# A nanobody against methyltransferase-like protein 5

A tryptophan in a surface loop is the landmark of this site on methyltransferase-like protein 5, from Oligohymenophorea. Around it lie isoleucines, lysines and aspartates. All structures and binding effects here are computed estimates, untested by experiment.

Target sequence: MDNFDQGEKDKWILEQHLTPPNIAAQCLTQILDIEEDLETKIIGDFGCGTGMLTAGMIYIGARNVIGFEIDTKYAEISNNGLIEKFEDQSMFDIININLKQWNVKCKIFDIVVMNPPFGTKDEGIDSLFLEKAFQSCNGNVYSMHKSSTRKFLMKKAEQYKYEFILLKQIKFPLPKRFNKYHKKDIGYTDVDFILFKPKK

Starting nanobody: EVQLAESGGGLVEPGGSLRLSCAASGRIFSILLMGWGRQAPGKQRELVATIASNGDTNYVDSVKGRFTISRDNAKNTVYLQMNSLKPEDTAVYYCNAIVKFADGSKLFSWGQGTQVTVSS

Here is the predicted structure of the unmutated complex.
Amino acid sequence: MDNFDQGEKDKWILEQHLTPPNIAAQCLTQILDIEEDLETKIIGDFGCGTGMLTAGMIYIGARNVIGFEIDTKYAEISNNGLIEKFEDQSMFDIININLKQWNVKCKIFDIVVMNPPFGTKDEGIDSLFLEKAFQSCNGNVYSMHKSSTRKFLMKKAEQYKYEFILLKQIKFPLPKRFNKYHKKDIGYTDVDFILFKPKK
Amino acid sequence: EVQLAESGGGLVEPGGSLRLSCAASGRIFSILLMGWGRQAPGKQRELVATIASNGDTNYVDSVKGRFTISRDNAKNTVYLQMNSLKPEDTAVYYCNAIVKFADGSKLFSWGQGTQVTVSS
């Protein structure tokens, strides 16, 4: 840990857990089965990290995906990676911003996808991301959360007039280098992949 | 298609003011959101201010109290009044909009950008 740089320390404090490709693929398959006409929709990826879900949404047919990321290095990595993968750069935008500071109450997104911080270090940050999505989205919200928060999030969804639908429970890896409290091999936590569907 | 045309950028001394404007044109049914982003050299683009169709505004903390966003719905135009400018405000400023088309589809679009330089 003596060689741990400030960027990695900041990521640990912010609980930035990148979405593994195999987990992203499982989630995207479910989204593809549920959603229609992705090419005509504006999609938000809240806390996009290195852009795994942003790229994945484009692969399954989305053509207007906006990633939001607080970490400048991750925002650069995701933008550069997307530029390398896709010729049509009008299909995505990566915006460096702290979502805590941005209160959009206009329903501008048709879909929001996210793997937000789990809230272990910053209590309530996962539900804050969810609230931002509910306030700015007029369609489905897809999000990953610790299974231990399920009942709380069900109540939150009801408050915002969203239906809570558990799509899948996933064993999510927690890399040793980003979790100093786990001094052994890679740990796992139970994560819910949830569809929040707006009620009529 | 949507075109966003910015104007009003330039060189200004610290403490000075500039007013940016941006007109949206094209086959637009309605405009859900207009705003301004900026990109400083070596940095990722950030949103600066937005104004929704219902008049709600948002600002990033670094510009609150100094910048004011407004819109003229009749002209499909957004303005950014920038006061008390600082060297760290130096960036290319991009107009943005979320537009809705008659078929119900939506698009998030950026303008070409206008340079704002704050230096003595």
């Amino acid at each position: 840990m003596d060689n741990f740089d400030q960027g990695e320390k900041d990521k640990w404090i912010l609980e930035q857990h990148l979405t593994p490709p195999n987990i992203a693929a499982q989630c995207l398959t479910q989204i593809l089965d549920i959603e229609e006409d992705l090419e005509t929709k504006i999609i938000g990826d809240f806390g996009c990290g290195t852009g795994m879900l942003t790229a994945g949404m484009i692969y399954i047919g989305a053509r207007n995906v906006i990633g939001f990321e607080i970490d400048t290095k991750y925002a650069e990595i995701s933008n550069n990676g997307l530029i390398e993968k896709f010729e049509d750069q009008s299909m995505f935008d990566i915006i460096n911003i702290n979502l805590k500071q941005w209160n959009v109450k206009c329903k501008i997104f048709d879909i929001v996808v996210m793997n937000p911080p789990f809230g272990t270090k910053d209590e309530g940050i996962d539900s804050l991301f969810l609230e931002k999505a509910f306030q700015s989205c007029n369609g489905n919200v897809y999000s990953m959360h610790k299974s231990s928060t399920r009942k709380f999030l069900m109540k939150k969804a009801e408050q915002y007039k969203y239906e809570f639908i558990l799509l899948k429970q996933i064993k999510f890896p927690l890399p040793k280098r980003f979790n100093k409290y786990h001094k052994k091999d890679i740990g796992y936590t139970d994560v819910d992949f949830i569809l929040f569907k707006p009620k009529k | 298609e949507v075109q966003l045309a910015e104007s009003g950028g330039g060189l200004v001394e610290p403490g000075g003011s500039l007013r940016l404007s941006c007109a949206a044109s094209g086959r637009i049914f309605s405009i859900l959101l207009m705003g301004w982003g900026r990109q400083a050299p070596g940095k990722q683009r950030e949103l600066v201010a937005t104004i929704a169709s219902n008049g709600d505004t948002n600002y990033v903390d670094s510009v609150k109290g100094r910048f004011t966003i407004s819109r003229d719905n009749a002209k499909n135009t957004v303005y950014l009044q920038m006061n008390s400018l600082k060297p760290e405000d130096t960036a290319v400023y991009y107009c943005n909009a979320i537009v809705k088309f008659a078929d119900g589809s939506k698009l998030f679009s950026w303008g070409q950008g206008t340079q704002v330089t704050v230096s003595s």

Numbering is sequential along each chain, without an antibody numbering scheme. Every mutation is in the nanobody, and each mutant is made from and compared with the baseline, the best design so far.

## CDR3 and the isoleucine patch

Is the binder improved by Thr57 to Lys and Phe108 to Trp?

Result: It appears so, with a large predicted gain. In CDR3, Phe108 rests on the target's Ile42 and Ile66. Tryptophan leaves Ile42, keeps Ile66, reaches Ile95 and Asp93, and hydrogen-bonds to that aspartate. A broad ring with an NH donor suits this mixed surface, although the binder's Leu33 loses the target's Ile108. Position 57, in CDR2, has no lasting contact either way, so tryptophan is the likelier cause, but the pair is not separated. Both mutations enter the baseline.

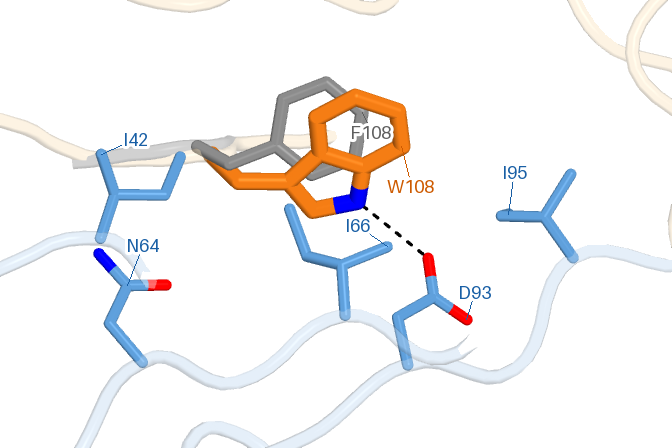
Phe108 to Trp beside the target's Ile42, Ile66, Asp93 and Ile95, with the old side chain gray, the new one orange and target residues blue. Throughout, dashed lines are the polar contacts of just the one model drawn; the discussion ignores those that don't recur across predictions.

What is the predicted effect of Ile98 to Met on binding?

Result: Positive. Both side chains at this CDR3 position touch the target's Ile42 and Ile108, and flexible, unbranched methionine may settle between them more easily. The binder's Leu33 regains the target's Ile108, while its Trp108 loses Ile95. Met98 is carried forward.

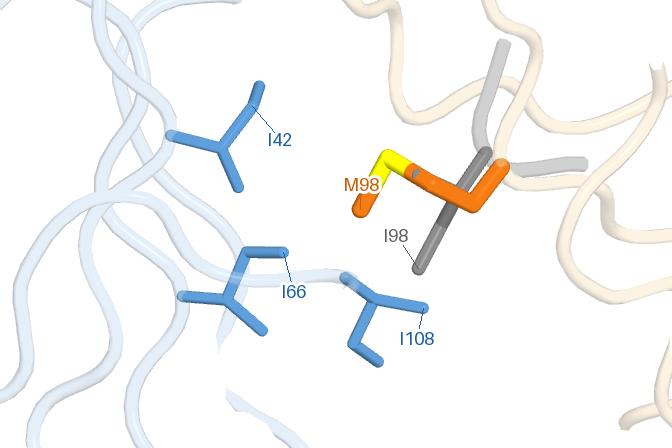
Ile98 to Met among the target's Ile42, Ile66 and Ile108.

## CDR2 and the target's Trp102 loop

Do Ala52 to Asp and Asn58 to Tyr make a stronger or weaker binder?

Result: Much weaker, by prediction. In the baseline, Ala52 just brushes the target's Cys106, while Asn58 lies against Trp102 and Asn103 and hydrogen-bonds to the Asn103 backbone. The mutant has no reliable placement on the target, so contacts cannot explain the drop. The baseline stays.

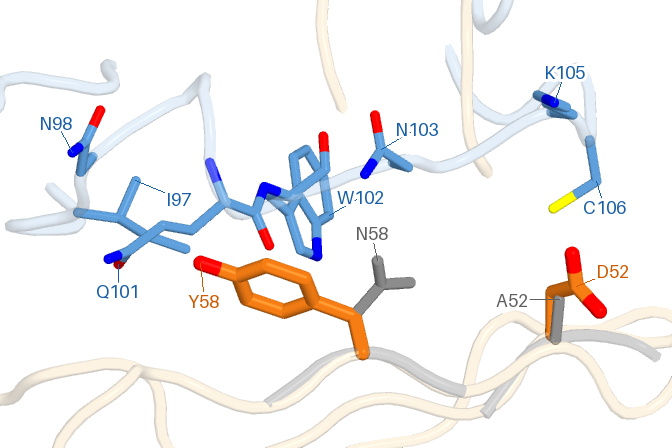
Ala52 to Asp and Asn58 to Tyr, overlaid on the baseline's pose near the target's Trp102, Asn103 and Cys106.

Are Ala52 to Trp and Leu107 to Ser likely to hurt the interaction?

Result: Yes, they are predicted to hurt it. Trp52 spreads over the target's Trp102, Val104, Lys105, Cys106 and Ile108 and hydrogen-bonds to the Asn103 backbone, and the binder's Asp56 gains a salt bridge to Lys105. However, the binder's Asn58 and Asp61 lose their hydrogen bonds, and its Leu47 leaves the target's Ile97. In CDR3, serine gives up Leu107's faint contact with the target's Ile42. The bulky ring may gain its contacts at its neighbors' expense. Neither mutation is kept.

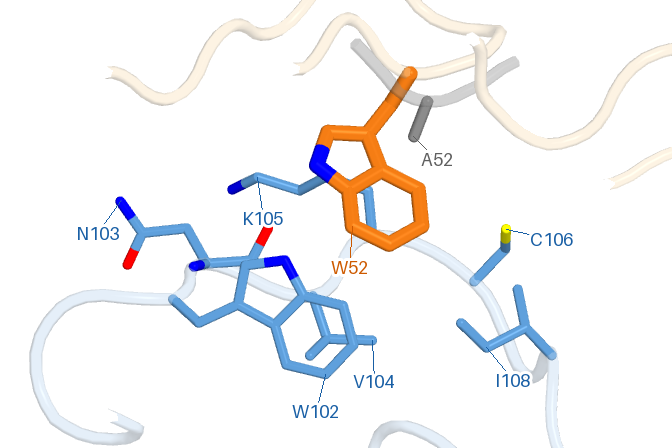
Ala52 to Trp beside the target's Trp102 through Cys106 and Ile108.

## CDR1 and CDR3

Is the binder improved by Leu33 to Val, Lys106 to Thr and Leu107 to Tyr?

Result: It appears not; predicted binding worsens sharply, and the model finds no convincing pose. In the baseline, CDR1's Leu33 touches the target's Ile108 and Leu107 grazes Ile42. CDR3's Lys106 rests on the target's Ile42, hydrogen-bonds to the Lys107 backbone and forms a salt bridge with Asp110. Threonine lacks the reach and charge for that job, a plausible but unisolated cause. The baseline stays.

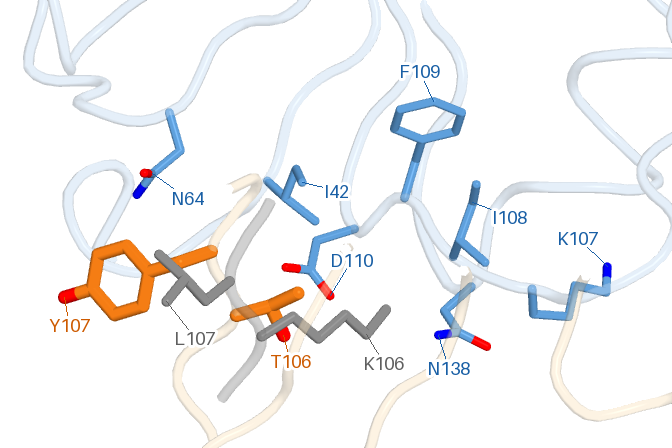
Lys106 to Thr and Leu107 to Tyr near the target's Ile42, Lys107, Ile108 and Asp110.

What is the expected effect of Ile28 to Phe, Met98 to Ile and Trp108 to Phe?

Result: Strongly negative, with the binding pose uncertain. Ile28, in CDR1, has no regular contact to lose. The other mutations restore the starting CDR3, removing methionine from the target's isoleucines and the donor that bonds to its Asp93. That fits the earlier gains, though Phe28 could share the blame. All are discarded.

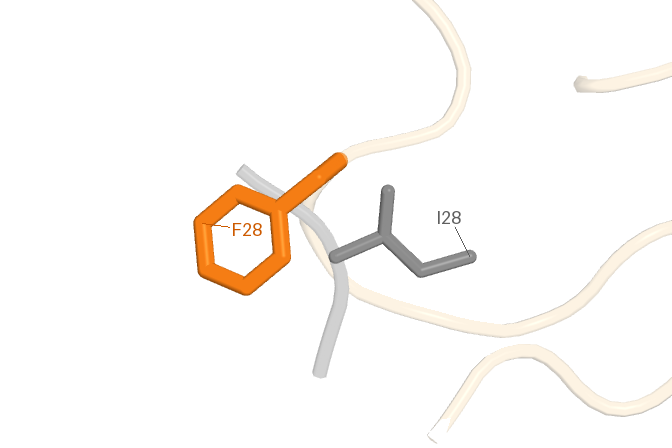
Ile28 to Phe, overlaid on the baseline's pose, with no target residue close enough to draw.

## Along CDR2

Do Thr50 to Arg and Asn58 to Arg give a stronger or weaker binder?

Result: Far weaker in the model, which cannot place it with confidence. The baseline's Thr50 hydrogen-bonds to the target's Trp102, and Asn58 to the Asn103 backbone. Two long, positive side chains may crowd this loop or be repelled by its Lys105. Neither is kept.

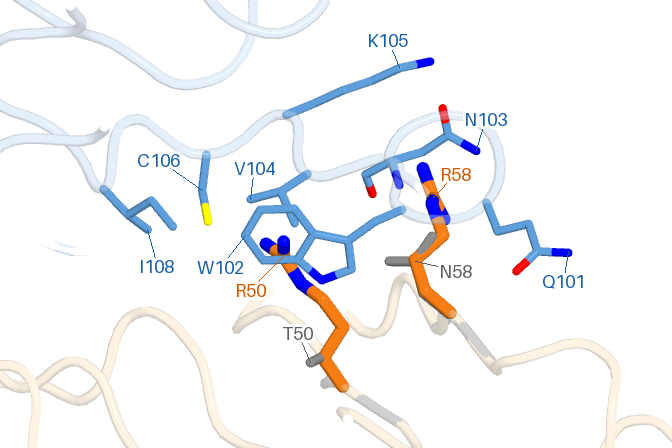
Thr50 to Arg and Asn58 to Arg, overlaid on the baseline's pose beside the target's Gln101 through Cys106.

Would Thr50 to Ser, Tyr59 to His and Trp108 to Asn be expected to hurt?

Result: Yes, the predicted loss is large, and no dependable pose emerges. Serine retains the hydroxyl that Thr50 offers the target's Trp102, and Tyr59 has no persistent contact. Suspicion therefore falls on Asn108, which can donate a hydrogen bond but lacks a ring to cover the target's Ile66. The baseline is unchanged.

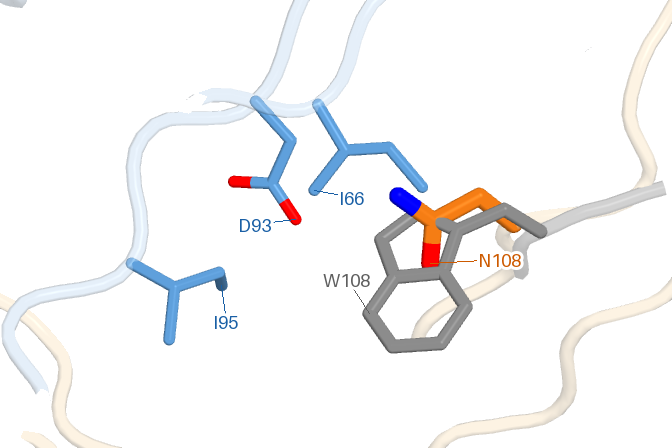
Trp108 to Asn, overlaid on the baseline's pose near the target's Ile66, Asp93 and Ile95.

Is the binder improved by Phe29 to Asp, Ala52 to Asp and Asn58 to Tyr?

Result: It appears so; predicted binding improves. Where alanine only brushed the target's Cys106, Asp52 sits against it and hydrogen-bonds to the backbone of Lys105 and Cys106, a natural role for a short carboxylate. Tyr58 trades asparagine's Asn103 contacts for packing on the target's Ile97, Gln101 and Trp102. The binder's Asp56 also meets Asn103 and Lys105.

The same CDR2 pair fares badly without Phe29 to Asp, so this CDR1 mutation matters here. Position 29 makes no stable target contact before or after, leaving its effect unexplained. All three mutations join the baseline.

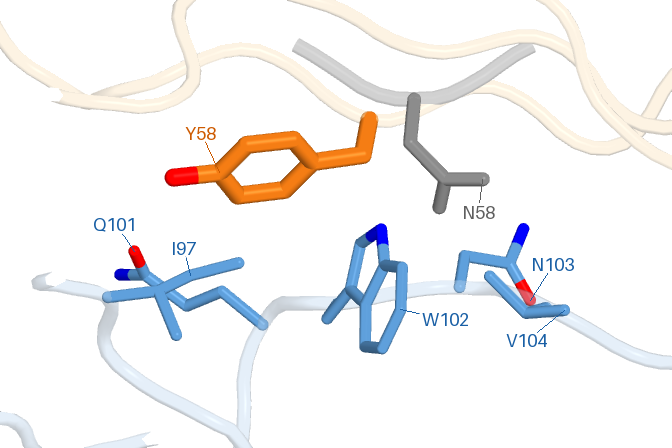
Asn58 to Tyr beside the target's Ile97, Gln101, Trp102 and Asn103.

What is the modeled effect of Tyr58 to Pro?

Result: Negative. Proline touches the target's Trp102 and Asn103 but loses Ile97 and Gln101, and the binder's Asp56 slips off the loop. Framework residues Gln44, Arg45 and Glu46 gain contact with the target's Asn96, which apparently does not replace the aromatic ring's coverage. Tyr58 stays.

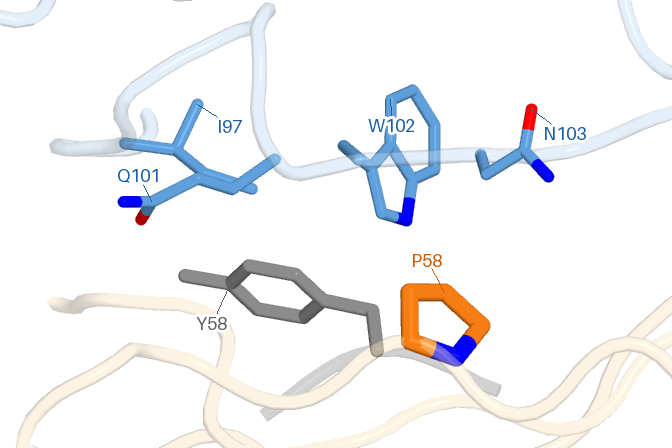
Tyr58 to Pro near the target's Ile97, Gln101, Trp102 and Asn103.

## Around binder positions 52, 58 and 106

Do Asp52 to Ile, Tyr58 to Phe and Lys106 to Ser make a stronger or weaker binder?

Result: Much weaker, the prediction says, with no trustworthy pose. Isoleucine's side chain cannot hydrogen-bond to the target's backbone, and serine cannot form a salt bridge with its Asp110. Phenylalanine keeps the ring and seems the mildest change, but the effects cannot be separated. None is kept.

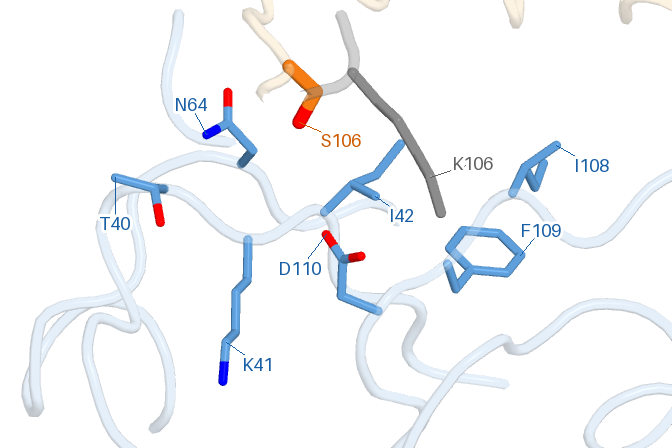
Lys106 to Ser near the target's Ile42, Ile108 and Asp110.

Is Tyr58 to Asn, on its own, likely to hurt the interaction?

Result: Yes, predicted binding falls. Asparagine recovers its hydrogen bond to the target's Asn103 backbone but leaves Ile97, Gln101 and Trp102. The binder's Thr50 loses its bond to Trp102, and its Asp52 loses the bond to Cys106. Tyrosine may thus help seat the rest of CDR2, and it stays.

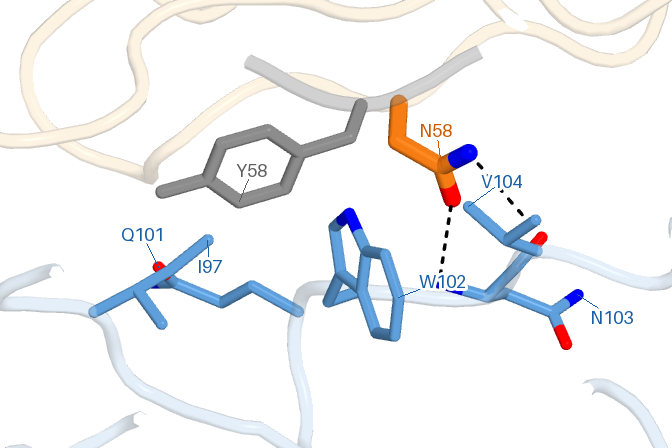
Tyr58 to Asn beside the target's Ile97, Gln101, Trp102 and Asn103.

Is the binder improved by Leu33 to Trp, Asp52 to Tyr and Lys106 to Asn?

Result: It appears not; predicted binding drops steeply. Trp33 leaves the target's Ile108 and only skims Ile66. Tyr52 hydrogen-bonds to the target's Trp102 and covers Val104, Cys106 and Ile108, but forfeits aspartate's backbone bonds. Asn106 keeps the target's Ile42 and bonds to the Thr40 backbone, losing the Asp110 salt bridge. The binder's Leu32 and Leu47 also lose packing, suggesting that the added bulk shifts the fit. The baseline stays.

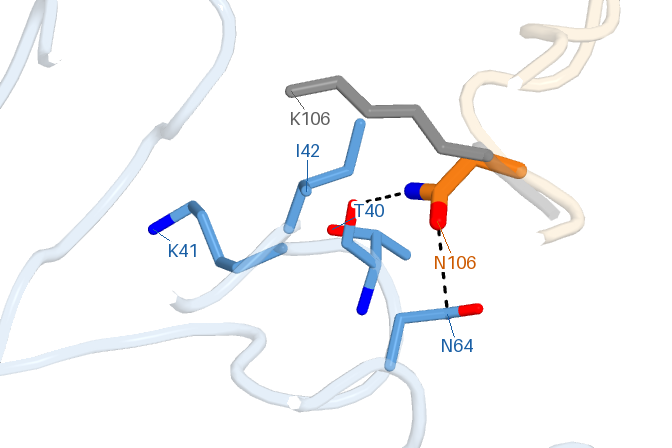
Lys106 to Asn near the target's Thr40, Lys41 and Ile42, with the baseline overlaid on the mutant's pose.

What is the predicted effect of Asp52 to Arg and Tyr58 to Pro?

Result: Strongly negative, and the pose is unresolved. Pro58 alone costs less, which implicates Arg52 in the further loss. It replaces an acceptor for the target's backbone with a long positive side chain near the target's Lys105. Neither mutation is kept.

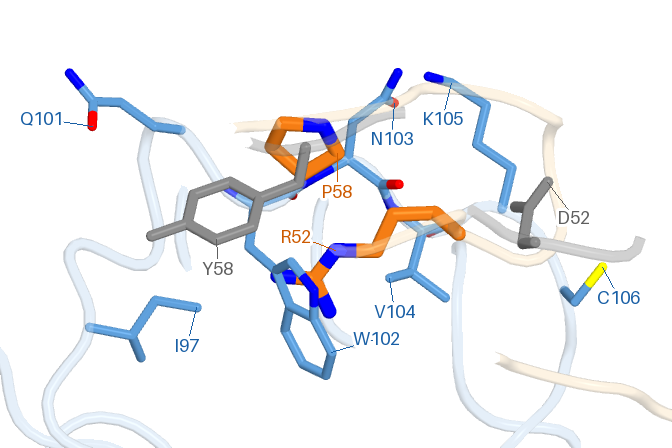
Asp52 to Arg and Tyr58 to Pro, overlaid on the baseline's pose near the target's Trp102, Lys105 and Cys106.

Do Asn54 to Asp and Tyr58 to Asn give a stronger or weaker binder?

Result: Weaker, as modeled. Asn54 lightly touches the target's Lys105 and Cys106, while Asp54 holds neither despite its complementary charge to the lysine. Asn58 again swaps tyrosine's packing for the target's Asn103, and the binder's Thr50 and Asp52 lose their hydrogen bonds. The outcome resembles Asn58 alone, and the baseline stays.

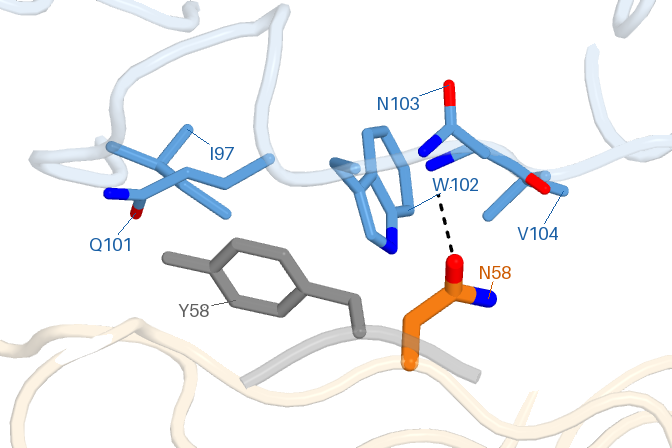
Tyr58 to Asn near the target's Ile97, Gln101, Trp102 and Asn103.

## The whole interface

The best design carries Phe29 to Asp, Ala52 to Asp, Thr57 to Lys, Asn58 to Tyr, Ile98 to Met and Phe108 to Trp. It has a confidently modeled interface and is predicted to bind far better than the starting nanobody.

Final nanobody: EVQLAESGGGLVEPGGSLRLSCAASGRIDSILLMGWGRQAPGKQRELVATIDSNGDKYYVDSVKGRFTISRDNAKNTVYLQMNSLKPEDTAVYYCNAMVKFADGSKLWSWGQGTQVTVSS

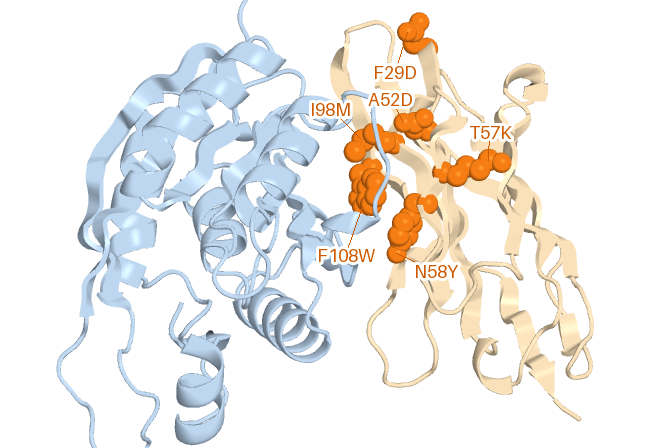
The final complex, with the target pale blue, the binder pale orange and side chains that differ from the start as orange spheres.

In CDR3, the predictions favor flexible, hydrophobic Met98 against the target's Ile42 and Ile108, and a large ring with a donor, Trp108, against its Ile66, Ile95 and Asp93. They also favor retaining long, positive Lys106 opposite the target's Asp110, although it is never mutated alone.

In CDR2, they favor aromatic Tyr58 over the target's Ile97, Gln101 and Trp102, with small, polar Thr50 bonding to Trp102 and Asp52 accepting backbone hydrogen bonds. Asp52 and Tyr58 help together only when CDR1 carries Asp29. The binder's Leu32, Leu33 and Leu47 supply surrounding hydrophobic packing.

The predictions disfavor proline or asparagine in place of Tyr58 and, less certainly because the mutations come in groups, bulky residues at 52, arginines in CDR2 and short side chains at 106 or 108. Extra contacts at one position appear to be a poor trade when neighboring residues lose theirs.